# Tuning a nanobody against an archaeal methyltransferase

The target is a putative ribosomal RNA large subunit methyltransferase H from Archaea.

Target sequence: MIKIAALGKIRDPHIKAVFEEYVKRLKTSIARVEIETVKDGKRLLKRLKKEDLVVVLDREGSCLSSVELAGFIREHMLTRDILFIIGGPEGLDEDLLKRADHRLSLSKMTFTSQMTCLILIEQLYRAFTIIKGGSYHR

Starting nanobody, numbered sequentially along the chain: QVQLVETGGGLVQPGGSLKLSCAASGSTFRIGPVGWYRQAPGKQRELVATMFIDGSTYSEDSVKGRFTISRDNAKNTVYLQMNSLKPEDTAVYYCNARFEDPDGRPYWGQGTQVTVSS

Predicted complex (target, then binder):
């Protein structure tokens, strides 16, 4: 199972529309995907299971290629619940960073939390097309 | 009470075929996504092939074209057809599956031995 927990809202209607299109593609074709907006990291931390594979998105994390992300997803998606955590305007809670099993960077560049959500969902869709041998990734 | 049981392993000569079964019992839910894994002596368990929720499949390069996943929903059973077997395919084979229940937790079978030897 793939879970995404965002500590901020997508307010821009164009970003939200594109984000929701990718969510729909993921949910209908490939895997169980759950997405939620969470008000604060402390509430999220208390709900985490020990067996959850917690991945925080952080500019200082490991920067993966699309193929490397696909490999990571393929390795874990059946045997673990993978939880991606995206920080809000206030950043990520230190206790969440400490709990994280992986710190992942989508880019060395800095993006807004809204853009980070959009980039992540597009890269997850791309990862699944790589796994399945689709033509979306070139 | 929920169990996955692999069967169909055995000894076969190179170039031969085997069909593995992964049967579910103790659940009222249908098998959802499933992966076949193998573990050779002294090696880590590795993914071999996957069937996704929509019934599409993935196979690792080492077995692509030789191994095929299929399913029988009436029997709540998943299969791995293994053709053109090589000595390198010798391993204990495991299925890992999630059911279509709200919890969706993964379950492992006990494994079945496949030995490919001349």
């Amino acid at each position: 199972m793939i879970k995404i927990a965002a500590l901020g809202k997508i307010r821009d209607p164009h970003i939200k529309a594109v984000f929701e299109e990718y969510v729909k593609r993921l949910k209908t074709s490939i895997a169980r995907v759950e997405i939620e907006t969470v008000k604060d990291g402390k509430r999220l931390l208390k709900r985490l299971k020990k067996e959850d594979l917690v991945v925080v998105l952080d500019r200082e994390g490991s920067c993966l290629s699309s193929v490397e992300l696909a490999g990571f997803i393929r390795e874990h998606m059946l045997t673990r619940d993978i939880l991606f955590i995206i920080g809000g305007p206030e950043g990520l809670d230190e206790d969440l960073l400490k709990r994280a099993d992986h710190r992942l960077s989508l880019s060395k560049m800095t993006f807004t939390s809204q853009m980070t959500c959009l980039i992540l969902i597009e890269q997850l869709y791309r990862a699944f097309t790589i796994i399945k041998g689709g033509s979306y990734h070139r | 009470q929920v169990q996955l049981v692999e069967t169909g392993g055995g000894l076969v000569q190179p170039g031969g075929s085997l069909k593995l079964s992964c049967a579910a019992s103790g659940s009222t839910f249908r098998i959802g996504p499933v992966g076949w894994y193998r573990q050779a002596p002294g090696k880590q368990r590795e993914l071999v092939a996957t069937m996704f929720i929509d019934g599409s499949t993935y196979s690792e390069d080492s077995v692509k074209g030789r191994f095929t996943i299929s399913r029988d929903n009436a029997k709540n059973t998943v299969y791995l057809q293994m053709n053109s077997l090589k000595p390198e395919d010798t391993a204990v084979y495991y299925c890992n599956a999630r059911f279509e229940d709200p919890d969706g937790r993964p379950y492992w079978g006990q494994g079945t031995q496949v030995t490919v030897s001349s």

Nothing here is measured: every structure and every effect on binding is a computed prediction.

## 1. Y58F/P106K

The binder's Tyr58, in CDR2, rests against target Arg74 and Ile131, while its CDR3 Pro106 meets target Thr79. True or false: compared with the starting design, Y58F/P106K changes binding very little?

Prediction: False; binding deteriorates sharply.

No reliable binding pose emerges. Losing the tyrosine hydroxyl or trading a rigid proline for a flexible, charged lysine could be responsible. The starting design stays.

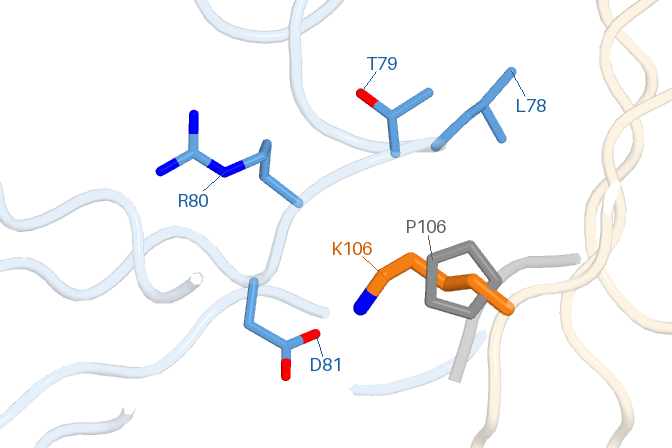
P106K near target Leu78, Thr79, Arg80 and Asp81, with the old side chain gray, the new one orange and target residues blue. Only one of the repeated predictions is pictured each time, with dashes for its possible hydrogen bonds; the discussion ignores those that don't recur across predictions.

## 2. P33L/T50R

Binder residues Pro33 (CDR1) and Thr50 (CDR2) both touch target Leu78. How would you describe the impact of P33L/T50R on binding?

Prediction: Strongly negative, most likely.

The mutant cannot be placed confidently on the target and is dropped. A long, charged arginine plausibly fits poorly beside a hydrophobic leucine.

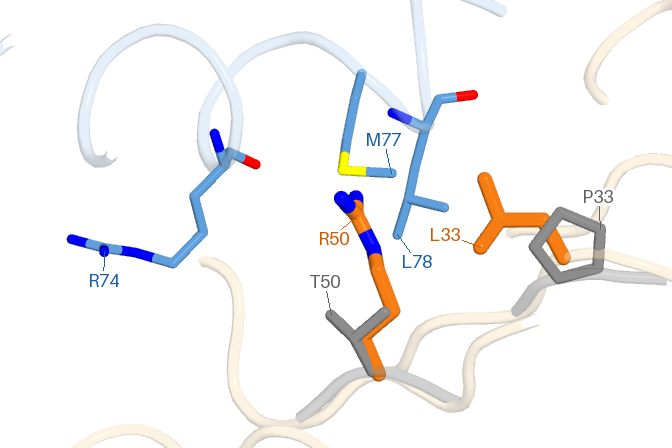
P33L/T50R laid onto the earlier design's pose, near target Arg74, Met77 and Leu78.

## 3. G35W/D54N

The binder's Gly35 (CDR1) grazes target Leu78. Its Asp54 (CDR2) touches target Ser29 and forms a salt bridge with Lys132. In which direction does G35W/D54N push binding?

Prediction: Steeply downward.

With no dependable pose, the cause is uncertain. Tryptophan may not fit in a glycine's space, and asparagine lacks the charge for a salt bridge. Neither is kept.

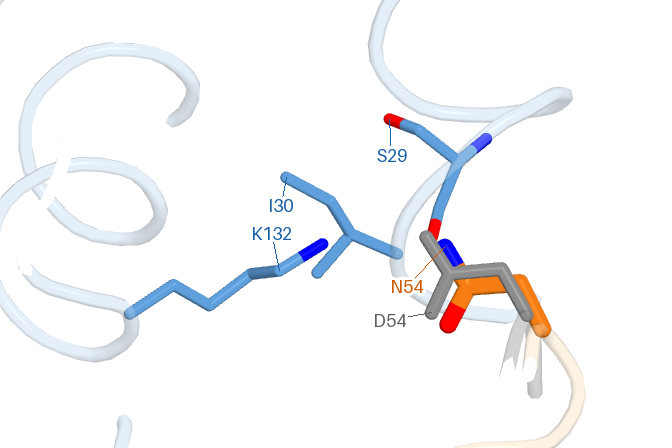
D54N laid onto the earlier design's pose, near target Ser29, Ile30 and Lys132.

## 4. D54M/P106V

Hydrophobic residues now replace binder Asp54 and Pro106, the partners of target Lys132 and Thr79. Is D54M/P106V better, worse or the same for binding as the starting design?

Prediction: Much worse.

Again, no convincing complex forms. The missing negative charge is a suspect, though replacing proline may also alter CDR3's shape. The starting design stands.

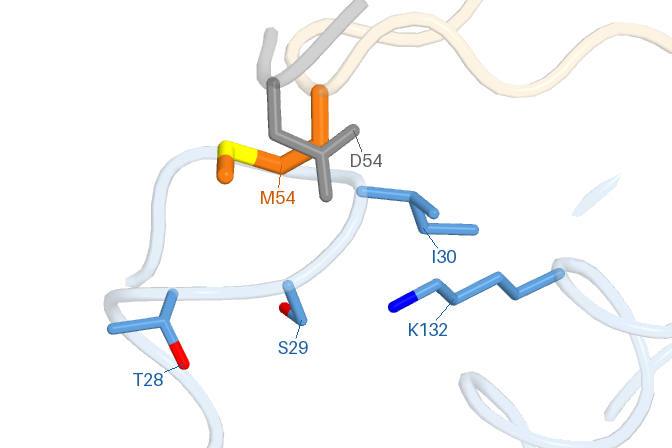
D54M beside target Thr28, Ser29, Ile30 and Lys132.

## 5. P33L/N96L

Binder Pro33 sits against target Leu78, while Asn96, in CDR3, only brushes target Leu78 and Thr79. True or false: P33L/N96L changes binding very little?

Prediction: False; binding improves.

Leu33 reaches target Met77 as well as Leu78, and Leu96 settles against Leu78 and Thr79. The binder's framework Tyr37 and Leu47 also close in on Leu78, and its Phe52 gains target Phe128. Together, the leucines seem to build a better hydrophobic cradle for Leu78, which also points to Arg50 as the likelier problem in mutant 2. Both are carried forward.

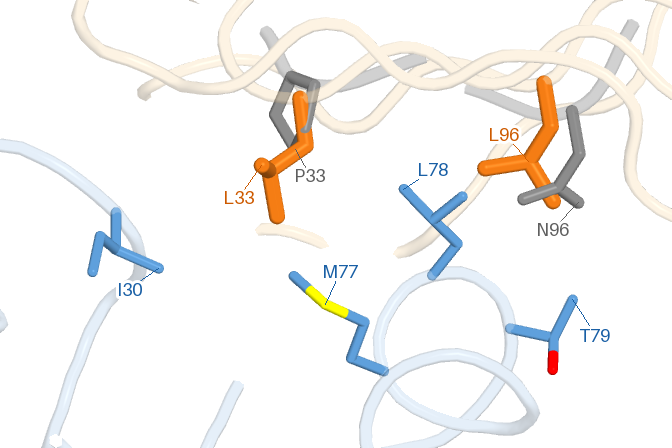
P33L/N96L with target Ile30, Met77, Leu78 and Thr79.

## 6. Y58W

Binder Tyr58 lies against target Arg74 and Ile131. How would you describe the impact of Y58W on binding?

Prediction: Positive, most likely.

Trp58 keeps Arg74 but loses Ile131. Binder Ser56 trades its hydrogen bond to target Lys132 for packing, framework Glu60 loses its salt bridge to Arg74, and binder Phe52 leaves target Phe128. The broader ring may suit arginine's flat end, but the contacts do not readily explain the gain. Y58W joins the best design so far.

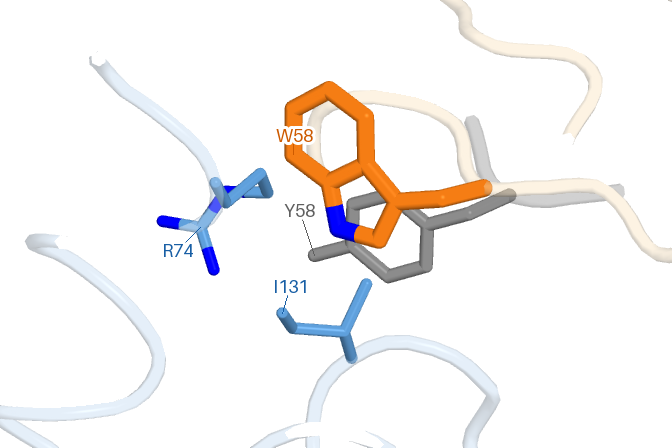
Y58W beside target Arg74 and Ile131.

## 7. T50V/W58Y

Binder Thr50 contacts target Leu78, and binder Trp58 leans on target Arg74. In which direction does T50V/W58Y push binding?

Prediction: Nowhere; it stays about level.

Val50 touches target Met77 and Leu78, while Tyr58 hydrogen-bonds to Arg74 and regains Ile131. Other contacts come and go: binder Ile53 gains a backbone hydrogen bond with target Ser29, but binder Leu33 and Leu47 lose Met77 and Leu78, respectively. A helpful valine may offset the loss of tryptophan. The pair is not adopted.

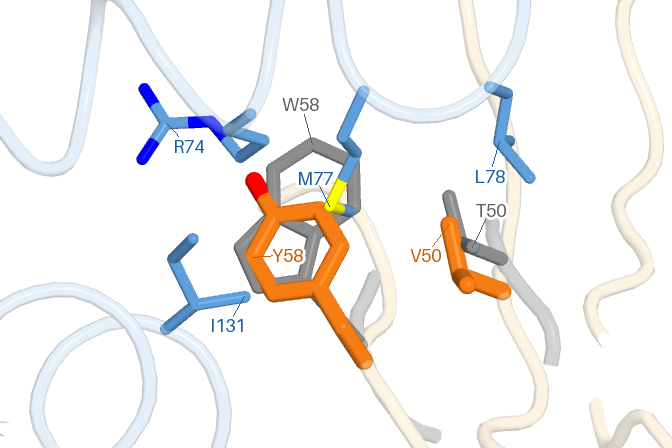
T50V/W58Y with target Arg74, Met77, Leu78 and Ile131.

## 8. T50V/P102R

Binder Thr50 touches target Leu78, and the backbone of Pro102, in CDR3, hydrogen-bonds to target Arg32. Is T50V/P102R better, worse or the same for binding as the best design so far?

Prediction: Better.

Val50 adds target Met77, and Arg102 preserves the backbone bond. Binder Phe52 shifts from target Ile30 to Ser29 and Phe128. Binder Asp54 gains a backbone hydrogen bond with target Thr28, while binder Asp101 loses its bond to Arg32.

Swapping threonine's hydroxyl for a methyl plausibly suits the hydrophobic patch, although neither substitution is tested alone. Both are carried forward.

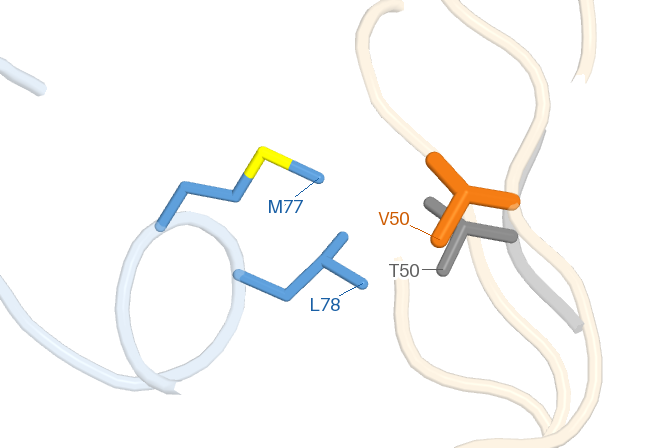
T50V beside target Met77 and Leu78.

## 9. T57I

The binder's Thr57, in CDR2, makes only glancing contact with target Ile131 and Lys132. True or false: compared with the best design so far, T57I changes binding very little?

Prediction: True.

Isoleucine is just as peripheral, so its extra hydrophobic surface probably goes unused. Thr57 stays.

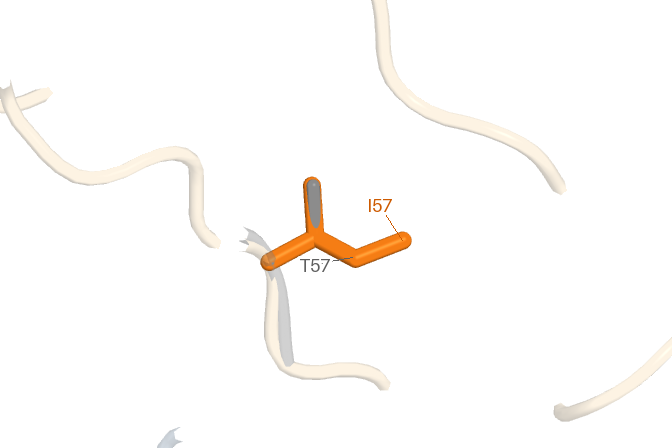
T57I, with no target residue close enough to be drawn.

## 10. L33F/L96F

Binder Leu33 covers target Met77 and Leu78, and binder Leu96 also meets Leu78. How would you describe the impact of L33F/L96F on binding?

Prediction: Very negative, most likely.

The mutant finds no trustworthy pose. Phenylalanine is hydrophobic too, but bulkier and less adaptable, so one or both rings may overfill the space. The leucines remain.

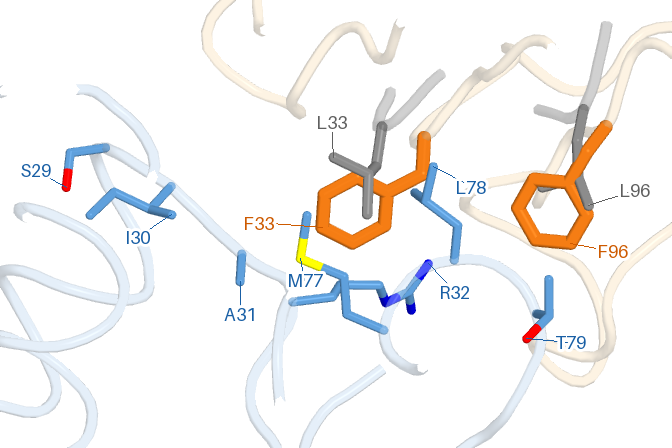
L33F/L96F with target Ser29 through Arg32 and Met77 through Thr79.

## 11. L33S/F52V

Binder Leu33 contacts target Met77 and Leu78, while Phe52, in CDR2, nestles among target Ser29, Met77, Phe128, Ile131 and Lys132. In which direction does L33S/F52V push binding?

Prediction: Far downward.

Ser33 hardly reaches Leu78, and Val52 touches only target Ile30. Binder Tyr37 and Leu47 also lose Leu78, and binder Val50 loses Met77. The smaller side chains probably leave the hydrophobic center underfilled, and the mutant is set aside.

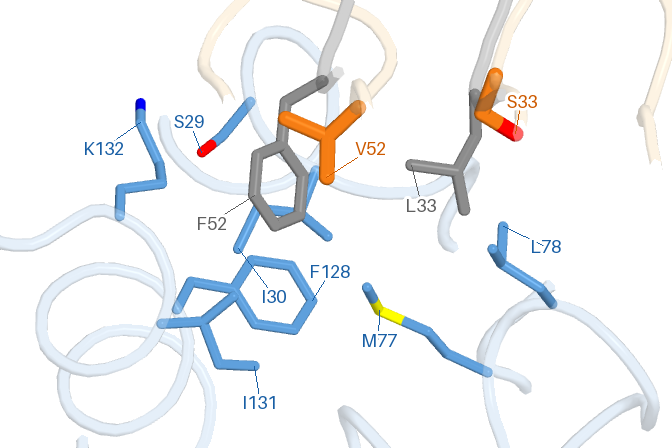
L33S/F52V with target Ser29, Ile30, Met77, Leu78, Phe128, Ile131 and Lys132.

## 12. T57D/R98K

Binder Thr57 skims target Ile131 and Lys132. Arg98, in CDR3, hydrogen-bonds to the backbone of target Met77, Leu78 and Arg80 and forms a salt bridge with Asp81. Is T57D/R98K better, worse or the same for binding as the best design so far?

Prediction: Much worse.

Lys98 bonds to Met77 and rests on Leu78, but the other polar links vanish. Asp57 remains marginal. Lysine probably cannot reproduce the bonding of arginine's branched tip, though Asp57 may contribute to the decline. Neither is kept.

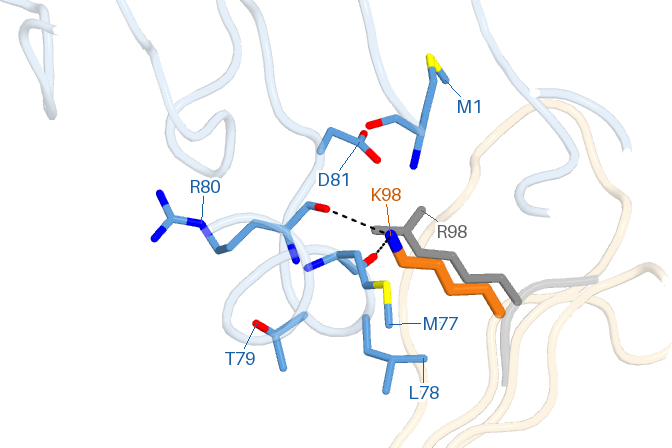
R98K near target Met1 and Met77 through Asp81.

## 13. V34P/W58Y

Binder Val34, in CDR1, scarcely contacts target Leu78, while binder Trp58 now lies against both target Arg74 and Ile131. True or false: V34P/W58Y changes binding very little?

Prediction: False; binding deteriorates.

Tyr58 keeps both partners and hydrogen-bonds to Arg74, but Pro34 has no stable target contact. Binder Leu33 and Leu47 lose target Met77 and Leu78, as in mutant 7, which also restores tyrosine. The smaller ring, backbone strain from proline, or both could explain the decline. The pair is dropped.

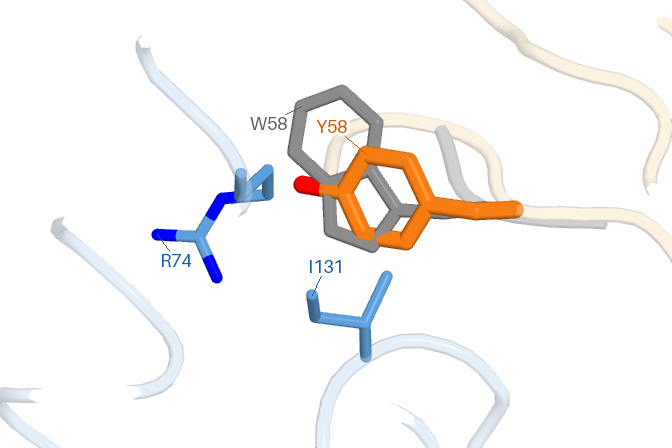
W58Y beside target Arg74 and Ile131.

## 14. D54N/D101G

Binder Asp54 has a backbone hydrogen bond with target Thr28 and a salt bridge with Lys132. Asp101, in CDR3, only grazes target Arg32. How would you describe the impact of D54N/D101G on binding?

Prediction: Strongly negative, most likely.

Asn54 loses both links and touches target Ser29 instead, while Gly101 makes no lasting contact. Every mutant that removes Asp54 fares badly, suggesting that its charge matters, but each carries another substitution. Here, glycine might also loosen CDR3. Both aspartates stay.

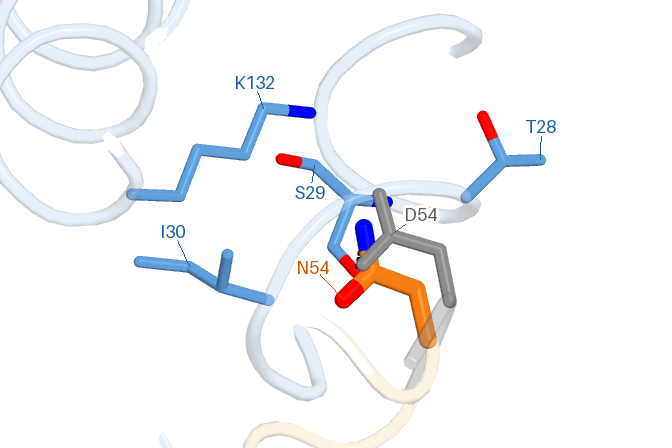
D54N with target Thr28, Ser29, Ile30 and Lys132.

## 15. R98M

Binder Arg98 links to target Asp81 and the backbone of Met77, Leu78 and Arg80. In which direction does R98M push binding?

Prediction: Sharply downward.

Met98 rests against Leu78 but makes none of those polar interactions, and binder Arg102 loses its backbone bond to target Arg32. This lone substitution isolates position 98, where a long side chain apparently cannot stand in for arginine's charge and hydrogen bonds. Arg98 stays.

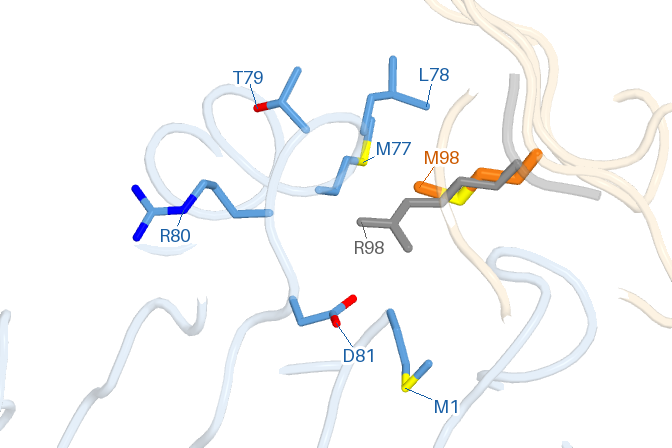
R98M near target Met1 and Met77 through Asp81.

## What this target wants

The best design overall is mutant 8, which carries P33L/T50V/Y58W/N96L/P102R. It has a confidently modelled interface and is predicted to bind far better than the start.

Final sequence: QVQLVETGGGLVQPGGSLKLSCAASGSTFRIGLVGWYRQAPGKQRELVAVMFIDGSTWSEDSVKGRFTISRDNAKNTVYLQMNSLKPEDTAVYYCLARFEDRDGRPYWGQGTQVTVSS

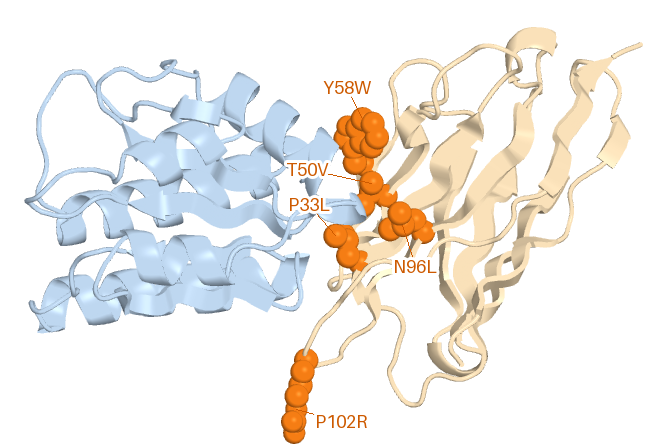
The final complex, with the target pale blue, the binder pale orange and side chains that differ from the start as orange spheres.

The predictions favor a snug hydrophobic cradle around target Met77 and Leu78, built from binder Leu33, Val50 and Leu96 with framework Tyr37 and Leu47. Beside it, binder Pro106 and Trp108 cover target Thr79. They also favor aromatics in CDR2: Phe52 against target Met77, Phe128 and Ile131, and Trp58 against target Arg74.

Among the polar contacts, the clearest preference is for binder Arg98, facing target Asp81 and the nearby backbone. Binder Asp54, opposite target Lys132, also appears important, though that evidence comes from paired substitutions. Added hydrophobicity at binder position 57 offers little.

The predictions argue against replacing Arg98 and, more tentatively, against neutralizing Asp54, putting charge or larger rings into the cradle, or shrinking Leu33 and Phe52 together.